Mutating a minibinder against a DegV family protein

The target is a DegV family protein from Candidatus Nealsonbacteria bacterium CG_4_9_14_3_um_filter_37_29.

Target sequence: MASAPEGLLAIRAGKLIREGKNLEEIVKTLENLREKAKLFGFLETTYWVEKIGRMSHWQGKAFGILKGLGVQPMIGIKKGKVSLTGFNFWTKDIFEALFHQLRHEAKKQKIRVGINYTDNIELAYRLKEKVEKELKTEVAFVSLVPPIVGANSGPGTLLAGCIPTD

Starting minibinder sequence: EKIYRQVFKFNADEPVNVFYDEDTHTITIEQKNYTIIINVDTGDVTETGDGGESPSSKKRKLDASKMTIKKISYKDGKLTIIYTKN

Co-folded model of the target and the binder:
């Protein structure tokens, strides 16, 4: 399953192996990074309902408040759970939504990015260029979204994942 | 119960971005030089900058009393917060 966060973890694993780290060190590092990994995208609500646990009390309050703005919720995955960790206000443009979300994350800490696309590789590479140039942030790969995620994402869309860098 | 409203003016020519932070329970609504932060736990609203222009280093709260935020709406650069007081 090659979602953007999983791809980023796999690339880090390869680096740790080349550095001569032992298995215990590699597993510990990857498990820590997995807990911090995030995935952003516009996905069908029914898909997310099937994959998520309960929203937290505060996520529910925030969503209730923000519905009045007409925002499109951008569902994220954190620690293997779906959560409302990113909203993009006033836009249905996936390119702008992901760029602004990645900028928000990059302000918090240095990150590395991976991009998935459904059928528009050109748009994915445009996002990569903008992220690398404007955020000074490495995009480690651009790849097709996994089939099950793609079936629930719709045509012409993108997803982006990130992990902290060490 | 009584319904109150507070209005914040954004620059209508710039995009407004909205984020939620689960670690702090805050909603951030921002432009380049103007930011509103809403704590959904306490109802506190913090304003930074000076809408539409260069930021002043102003920092102010909406109200010292406990509030329940009911709804936020945005139209033509005007952010409106609807709330009740406990």
């Amino acid at each position: 399953m090659a979602s953007a966060p999983e791809g980023l973890l796999a690339i880090r694993a390869g680096k740790l192996i080349r550095e001569g780290k032992n298995l215990e060190e590699i597993v510990k590092t990857l498990e820590n990074l997995r807990e911090k990994a995030k995935l952003f995208g516009f996905l069908e609500t029914t898909y997310w309902v099937e994959k998520i646990g309960r929203m937290s009390h505060w996520q529910g309050k925030a969503f209730g408040i923000l519905k009045g703005l007409g925002v499109q919720p951008m569902i994220g995955i954190k620690k293997g759970k779906v959560s409302l960790t990113g909203f993009n206000f006033w836009t249905k443009d996936i390119f702008e939504a992901l760029f602004h979300q990645l900028r928000h994350e990059a302000k918090k800490q240095k990150i590395r990015v991976g991009i998935n696309y459904t059928d528009n590789i050109e748009l994915a590479y445009r996002l990569k260029e903008k992220v690398e140039k404007e955020l000074k942030t490495e995009v480690a790969f651009v790849s097709l979204v996994p089939p099950i995620v793609g079936a629930n994402s719709g045509p012409g869309t993108l997803l982006a994942g990130c992990i902290p860098t060490d | 119960e009584k319904i109150y409203r507070q209005v914040f003016k954004f620059n209508a020519d710039e995009p407004v971005n909205v984020f939620y932070d689960e670690d702090t329970h805050t909603i951030t609504i921002e432009q380049k030089n103007y930011t509103i932060i809403i704590n959904v736990d306490t109802g506190d609203v913090t304003e930074t900058g000076d809408g539409g222009e260069s930021p002043s280093s102003k920092k102010r709260k909406l109200d010292a009393s406990k509030m329940t935020i009911k709804k936020i709406s945005y139209k033509d650069g005007k952010l409106t917060i609807i709330y009740t007081k406990n």

All structures and outcomes here are computed rather than measured, so every statement about binding is a prediction.

The first mutant carries E22Y and is predicted to bind worse than the starting design, which remains the incumbent, the best design so far. Glu22, in a binder loop, hydrogen bonds to target Ser56 and rests against Gln59. With tyrosine there, the binder has no reliable placement on the target. A bulky ring may be a poor substitute for a flexible carboxylate at this polar spot.

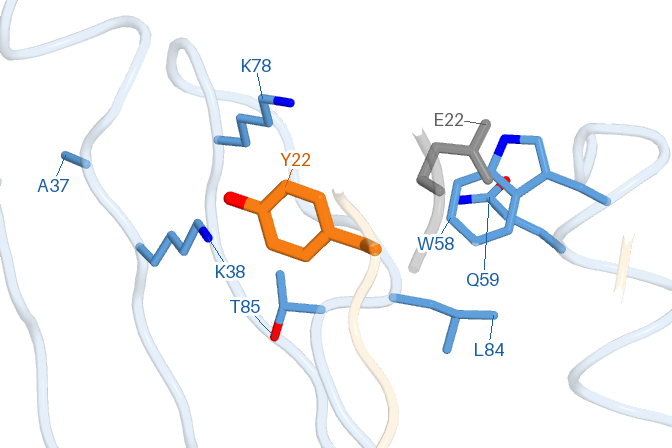
E22Y near target Trp58, Gln59 and Lys78, with the old side chain in gray, the new one in orange and target residues in blue. In every panel, a dashed line is a polar contact in that particular model; the text goes by what most predictions agree on, which may be fewer bonds.

Combining D23Q with H25N gives a predicted loss. In the incumbent, loop residue Asp23 forms a salt bridge with target Lys78, and binder His25, on strand 3, lies against target Trp58. The mutations remove a negative charge and an aromatic ring, and the resulting complex is uncertain. Either change could be responsible.

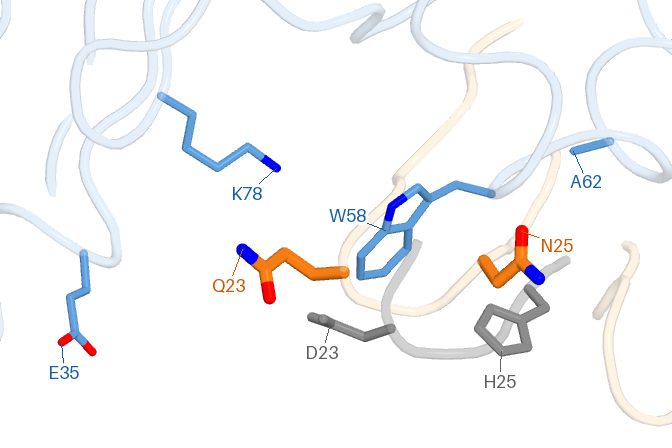
D23Q and H25N with target Glu35, Trp58, Ala62 and Lys78.

With D23Y and Y74N, the modelled interaction gets weaker. The binder again gives up the charge that pairs with target Lys78, while strand 7 loses the Tyr74 ring that meets target Trp90. No dependable arrangement emerges. Both mutants lacking Asp23 fare worse, which hints that its salt bridge is useful, although neither tests it alone.

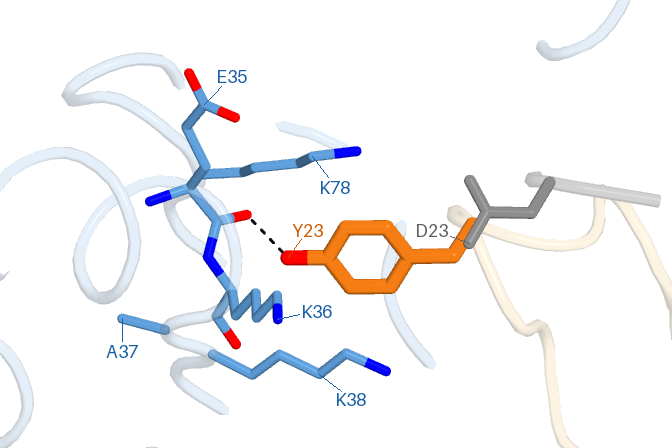
D23Y with target Glu35, Lys36, Lys38 and Lys78.

N17S leaves predicted binding about the same, and the incumbent stays. Asn17, on binder strand 2, leans on target His100, whereas the shorter serine only grazes His100 and Trp90. Binder Val16 also loses contact with target Phe89. These contacts appear to contribute little in the starting design.

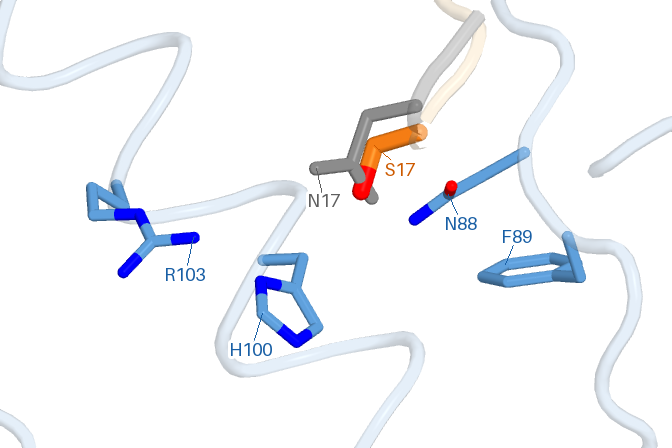
N17S with target Asn88, Phe89, His100 and Arg103.

The mutant with F19S and Y20M is predicted to bind better and becomes the incumbent. Both positions lie on binder strand 2. Phe19 lies against target His100, Gln101 and His104, while its serine replacement merely brushes Thr85 and Gly86. Binder Tyr20 touches target Gln59, Ala62 and Phe87. Methionine keeps Gln59 and Phe87, adds Trp58, Leu84 and Thr85, and forms a backbone hydrogen bond with Thr85.

Nearby, the backbone of binder Val18 bonds to that of target Phe87, although Val18 leaves target Leu66. Binder Pro15 reaches target His100, Glu22 moves its packing from target Gln59 to Trp58, and binder Asp41 parts from Trp58. Replacing the large rings plausibly lets strand 2 pair with the target strand as in a beta sheet, but the credit cannot be divided between the mutations.

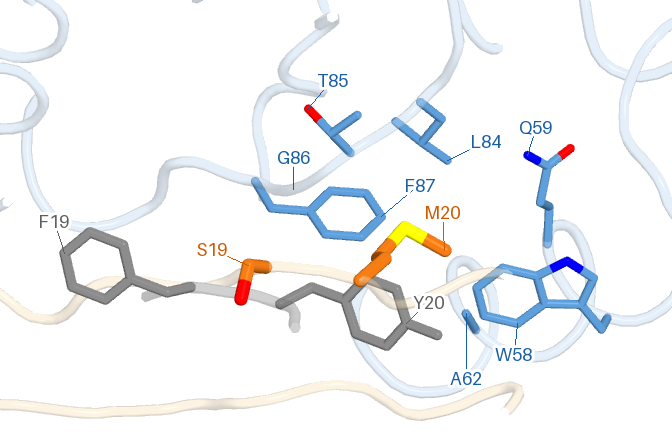
F19S and Y20M with target Trp58, Gln59 and Leu84 through Phe87.

M20L brings a predicted gain, so the new incumbent carries Ser19 and Leu20. Leucine retains the contacts with target Trp58, Leu84, Thr85 and Phe87, including the backbone bond to Thr85, and drops only Gln59. Binder Ile27 also picks up contact with target Ile65. Being branched and less flexible than methionine, leucine may fill this largely hydrophobic site while giving up less freedom of movement.

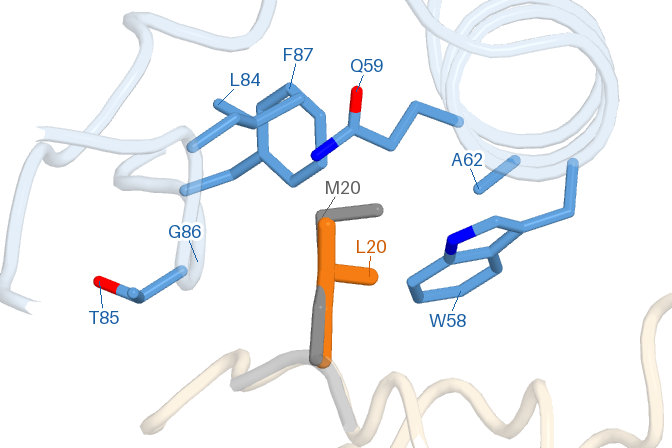
M20L with target Trp58, Gln59, Leu84, Thr85 and Phe87.

The H25D mutant is expected to be a weaker binder. On binder strand 3, histidine presses against target Trp58, and aspartate replaces that packing with a hydrogen bond. Binder Asp41 gains a salt bridge to target Lys61, while binder Val40 loses target Ala62. The new polar interactions apparently do not repay the lost packing, perhaps because charged groups must shed water to make them.

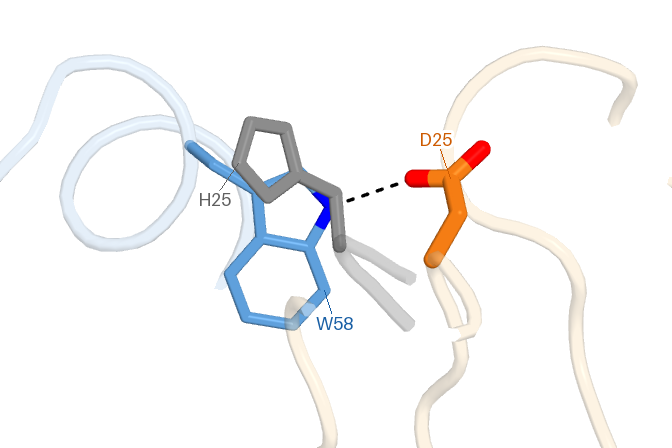
H25D beside target Trp58.

P15L produces a large predicted loss. In the incumbent, this loop proline sits against target Trp90 and His100, while leucine meets Phe89 and Trp90. Binder Asn17 loses its hydrogen bond to target Gln101, and binder Leu79 gains contact with target Leu69. Proline restricts the backbone, so it may hold the loop before strand 2 in a shape that leucine cannot maintain.

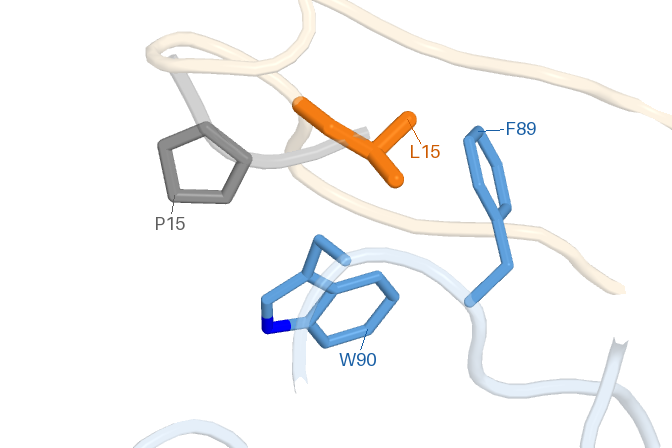
P15L with target Phe89 and Trp90, the old binder laid onto the new pose.

When S19G and E30K are made together, the modelled interaction gets much weaker. Binder Ser19 has only a light touch on target Thr85 and Gly86, and glycine just skims Thr85. Glu30, on binder strand 3, grazes target His104, while lysine finds no lasting partner. Beyond these sites, binder Val18 loses its backbone bond to target Phe87, and binder Val16 and Leu20 lose target Phe89 and Leu84, respectively. Glycine may loosen strand 2, though the charge reversal could also contribute.

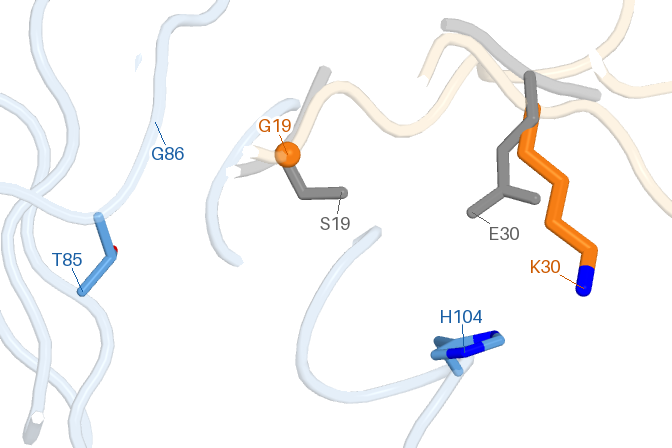
S19G and E30K with target Thr85, Gly86 and His104.

The T26I mutant is predicted to bind far worse. The mutation makes this site on binder strand 3 larger and less polar, yet threonine and isoleucine alike hardly reach target Trp58. The contacts do not explain the result.

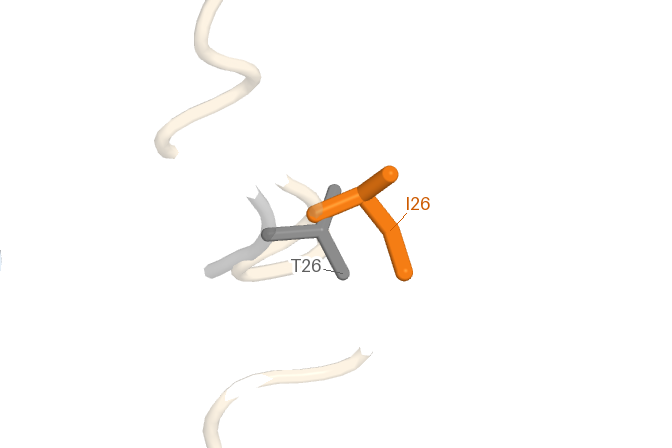
T26I, with no target residue close enough to be drawn.

I69V results in a predicted loss. Ile69, on binder strand 7, touches Ile65 on a target helix. Valine is one carbon smaller and keeps no consistent contact with the target, which suggests that this hydrophobic interaction needs the extra reach.

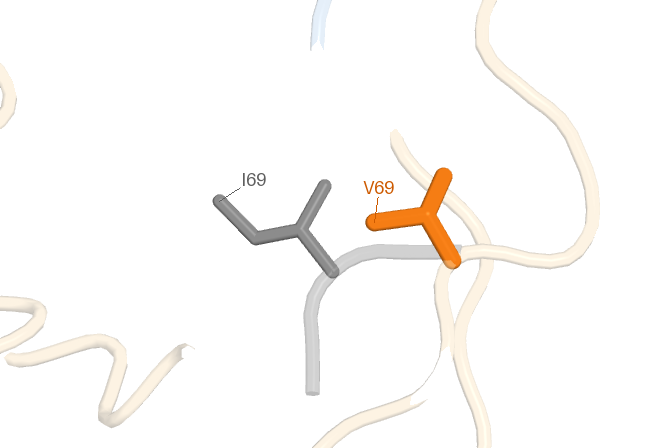
I69V with the old binder laid onto the new pose and no target residue near enough to show.

Pairing E22F with V40P gives a design expected to be a much weaker binder. Both sites are in binder loops, where Glu22 lies against target Trp58 and Val40 nestles among Trp58, Lys61 and Ala62. The mutant cannot be placed with confidence. Proline might distort its loop, or phenylalanine might crowd the surface near Trp58, and the pair does not distinguish these possibilities.

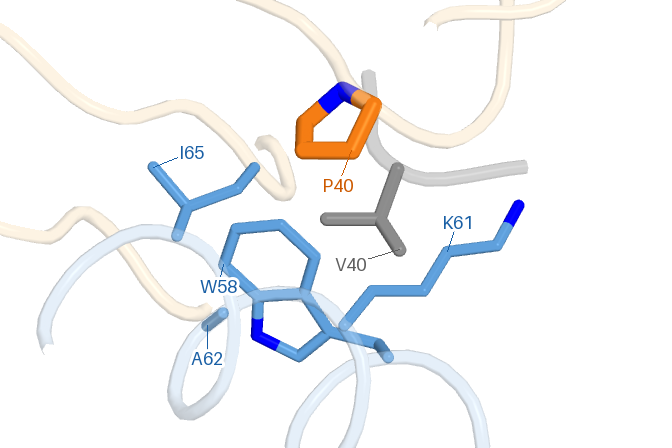
V40P with target Trp58, Lys61, Ala62 and Ile65.

L20G together with H25N causes a large predicted loss. Glycine removes the binder side chain that fits among target Trp58, Leu84, Thr85 and Phe87, and asparagine replaces the ring resting on Trp58. No trustworthy bound arrangement remains. Emptying the Leu20 site is a likely cause, but H25N also appears in an earlier losing pair and may share the blame.

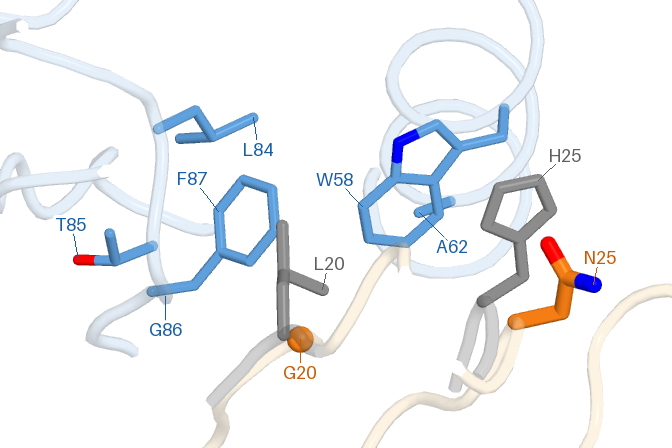
L20G and H25N with target Trp58, Leu84, Thr85 and Phe87, the mutant laid onto the earlier design's pose.

With E22Q, the modelled interaction becomes far weaker. Glutamine is nearly the size of glutamate but uncharged, and the firm contact with target Trp58 gives way to glancing ones with Trp58, Leu84 and Thr85. The binder shifts, bringing its Ile29, Ile38 and Asp41 to target Leu69, Ile65 and Lys61, respectively. Meanwhile its Pro15 leaves target His100, and its Asn17 and Val18 lose their hydrogen bonds to target Gln101 and Phe87. The carboxylate may help set the binder's position, consistent with the losses in mutants carrying tyrosine or phenylalanine here.

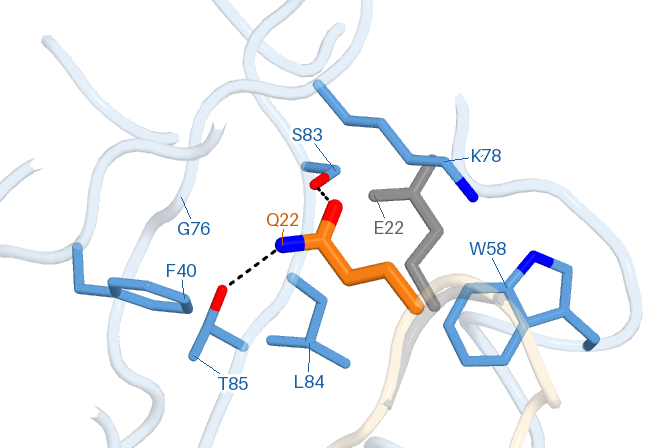
E22Q with target Trp58, Lys78, Leu84 and Thr85, the old binder laid onto the new pose.

A mutant bearing T26S and I72F is predicted to bind much worse. Binder residue 26 still only brushes target Trp58. On binder strand 7, phenylalanine keeps the isoleucine's contacts with target Ile65 and Leu69 and adds Leu66. Binder Val16 gains packing and a backbone hydrogen bond with target Trp90, and binder Ile29 meets target Phe89, while binder Ile27 loses target Ile65. The contacts give no clear reason for the loss, though the larger ring may fit awkwardly against the helix.

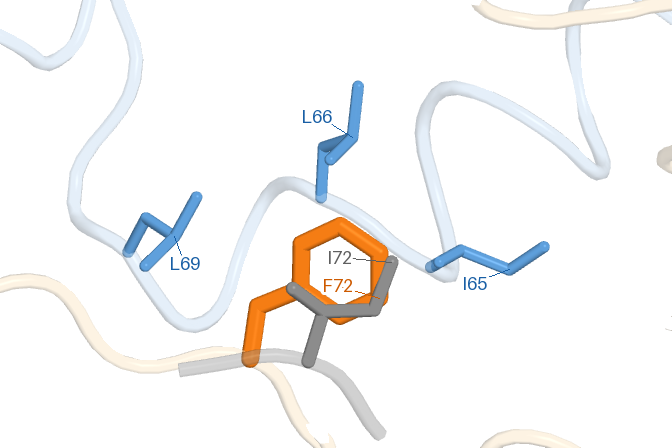
I72F with target Ile65, Leu66 and Leu69.

For P15R plus V16E, the predicted loss is large. In the incumbent's loop, Pro15 contacts target Trp90 and His100, and Val16 contacts target Phe89. The mutant's position on the target is unresolved. Long, charged side chains probably suit this aromatic patch poorly, and the loop again loses the stiffness of proline.

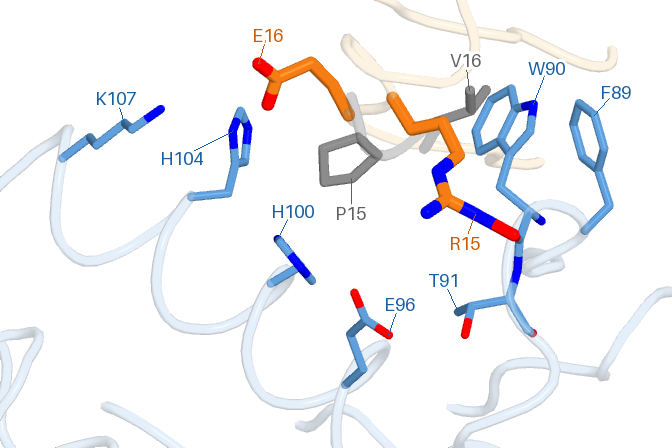
P15R and V16E with target Phe89, Trp90, Glu96 and His100.

With V18S and T26S, the modelled interaction gets stronger, and both mutations pass into the incumbent. On binder strand 2, Val18 touches target Phe87 and Phe89 and pairs backbone to backbone with Phe87. Serine stays against Phe87 and hydrogen bonds to its backbone, but leaves Phe89. Binder residue 26 remains at the fringe of target Trp58. Elsewhere, binder Val16 gains packing and a backbone hydrogen bond with target Trp90, and binder Leu20 reaches target Phe63. Binder Asn17 loses its bond to target Gln101, and Ile27 its contact with target Ile65.

A small polar side chain at position 18 may let the strand settle more closely. Neither mutation is tested alone, however, and the Trp90 contacts also arise when T26S accompanies I72F, so they do not by themselves ensure a gain.

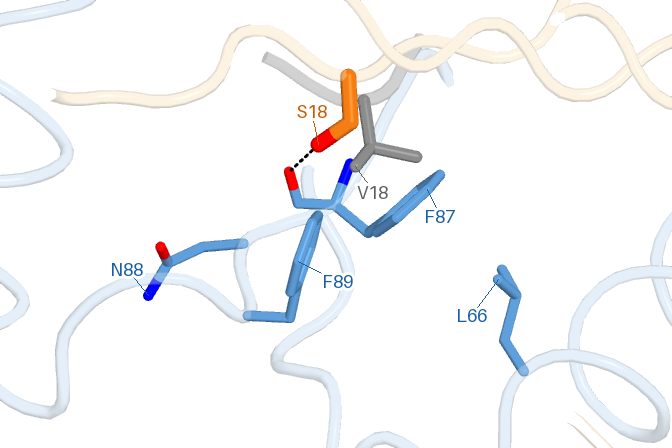
V18S with target Leu66, Phe87, Asn88 and Phe89.

This mutant is the best design overall. It differs from the start by V18S, F19S, Y20L and T26S, has a confidently modelled interface, and is predicted to bind far better than the starting design.

Final sequence: EKIYRQVFKFNADEPVNSSLDEDTHSITIEQKNYTIIINVDTGDVTETGDGGESPSSKKRKLDASKMTIKKISYKDGKLTIIYTKN

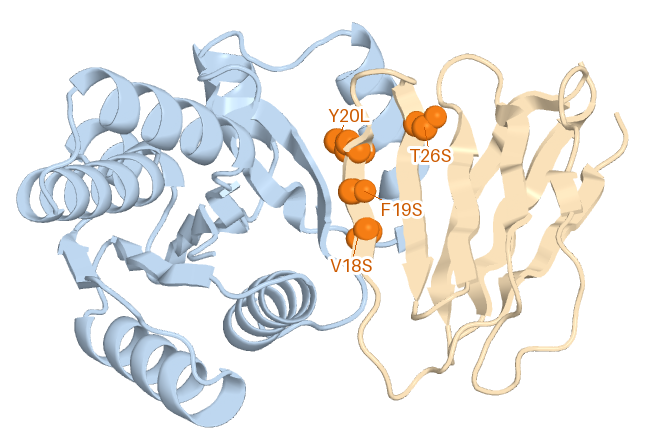
The whole final complex, with the target in pale blue, the binder in pale orange and the side chains that differ from the start as orange spheres.

Against this target, the predictions favor a binder strand that hydrogen bonds to the backbone of target Thr85 and Phe87. Binder position 20 anchors it with an aliphatic side chain, leucine being the best tried, among target Trp58, Phe63, Leu84 and Phe87. Small serines suit binder positions 18 and 19, although each arrives with another mutation. In the preceding loop, compact nonpolar Pro15 and Val16 cover the target's aromatic patch of Phe89, Trp90 and His100.

Around target Trp58, the predictions favor keeping binder Glu22, His25 and Val40. The target's helical face from Ala62 to Leu69 is met by aliphatic side chains such as binder Ile27 and Ile72, and isoleucine is preferred to valine at binder position 69. The binder changes to avoid are replacing Pro15, removing the charge of Glu22, trading the His25 ring for aspartate and putting isoleucine at position 26. On the less certain evidence of paired mutations, the predictions also disfavor glycine in strand 2, charges at positions 15 and 16, proline at 40 and phenylalanine at 72.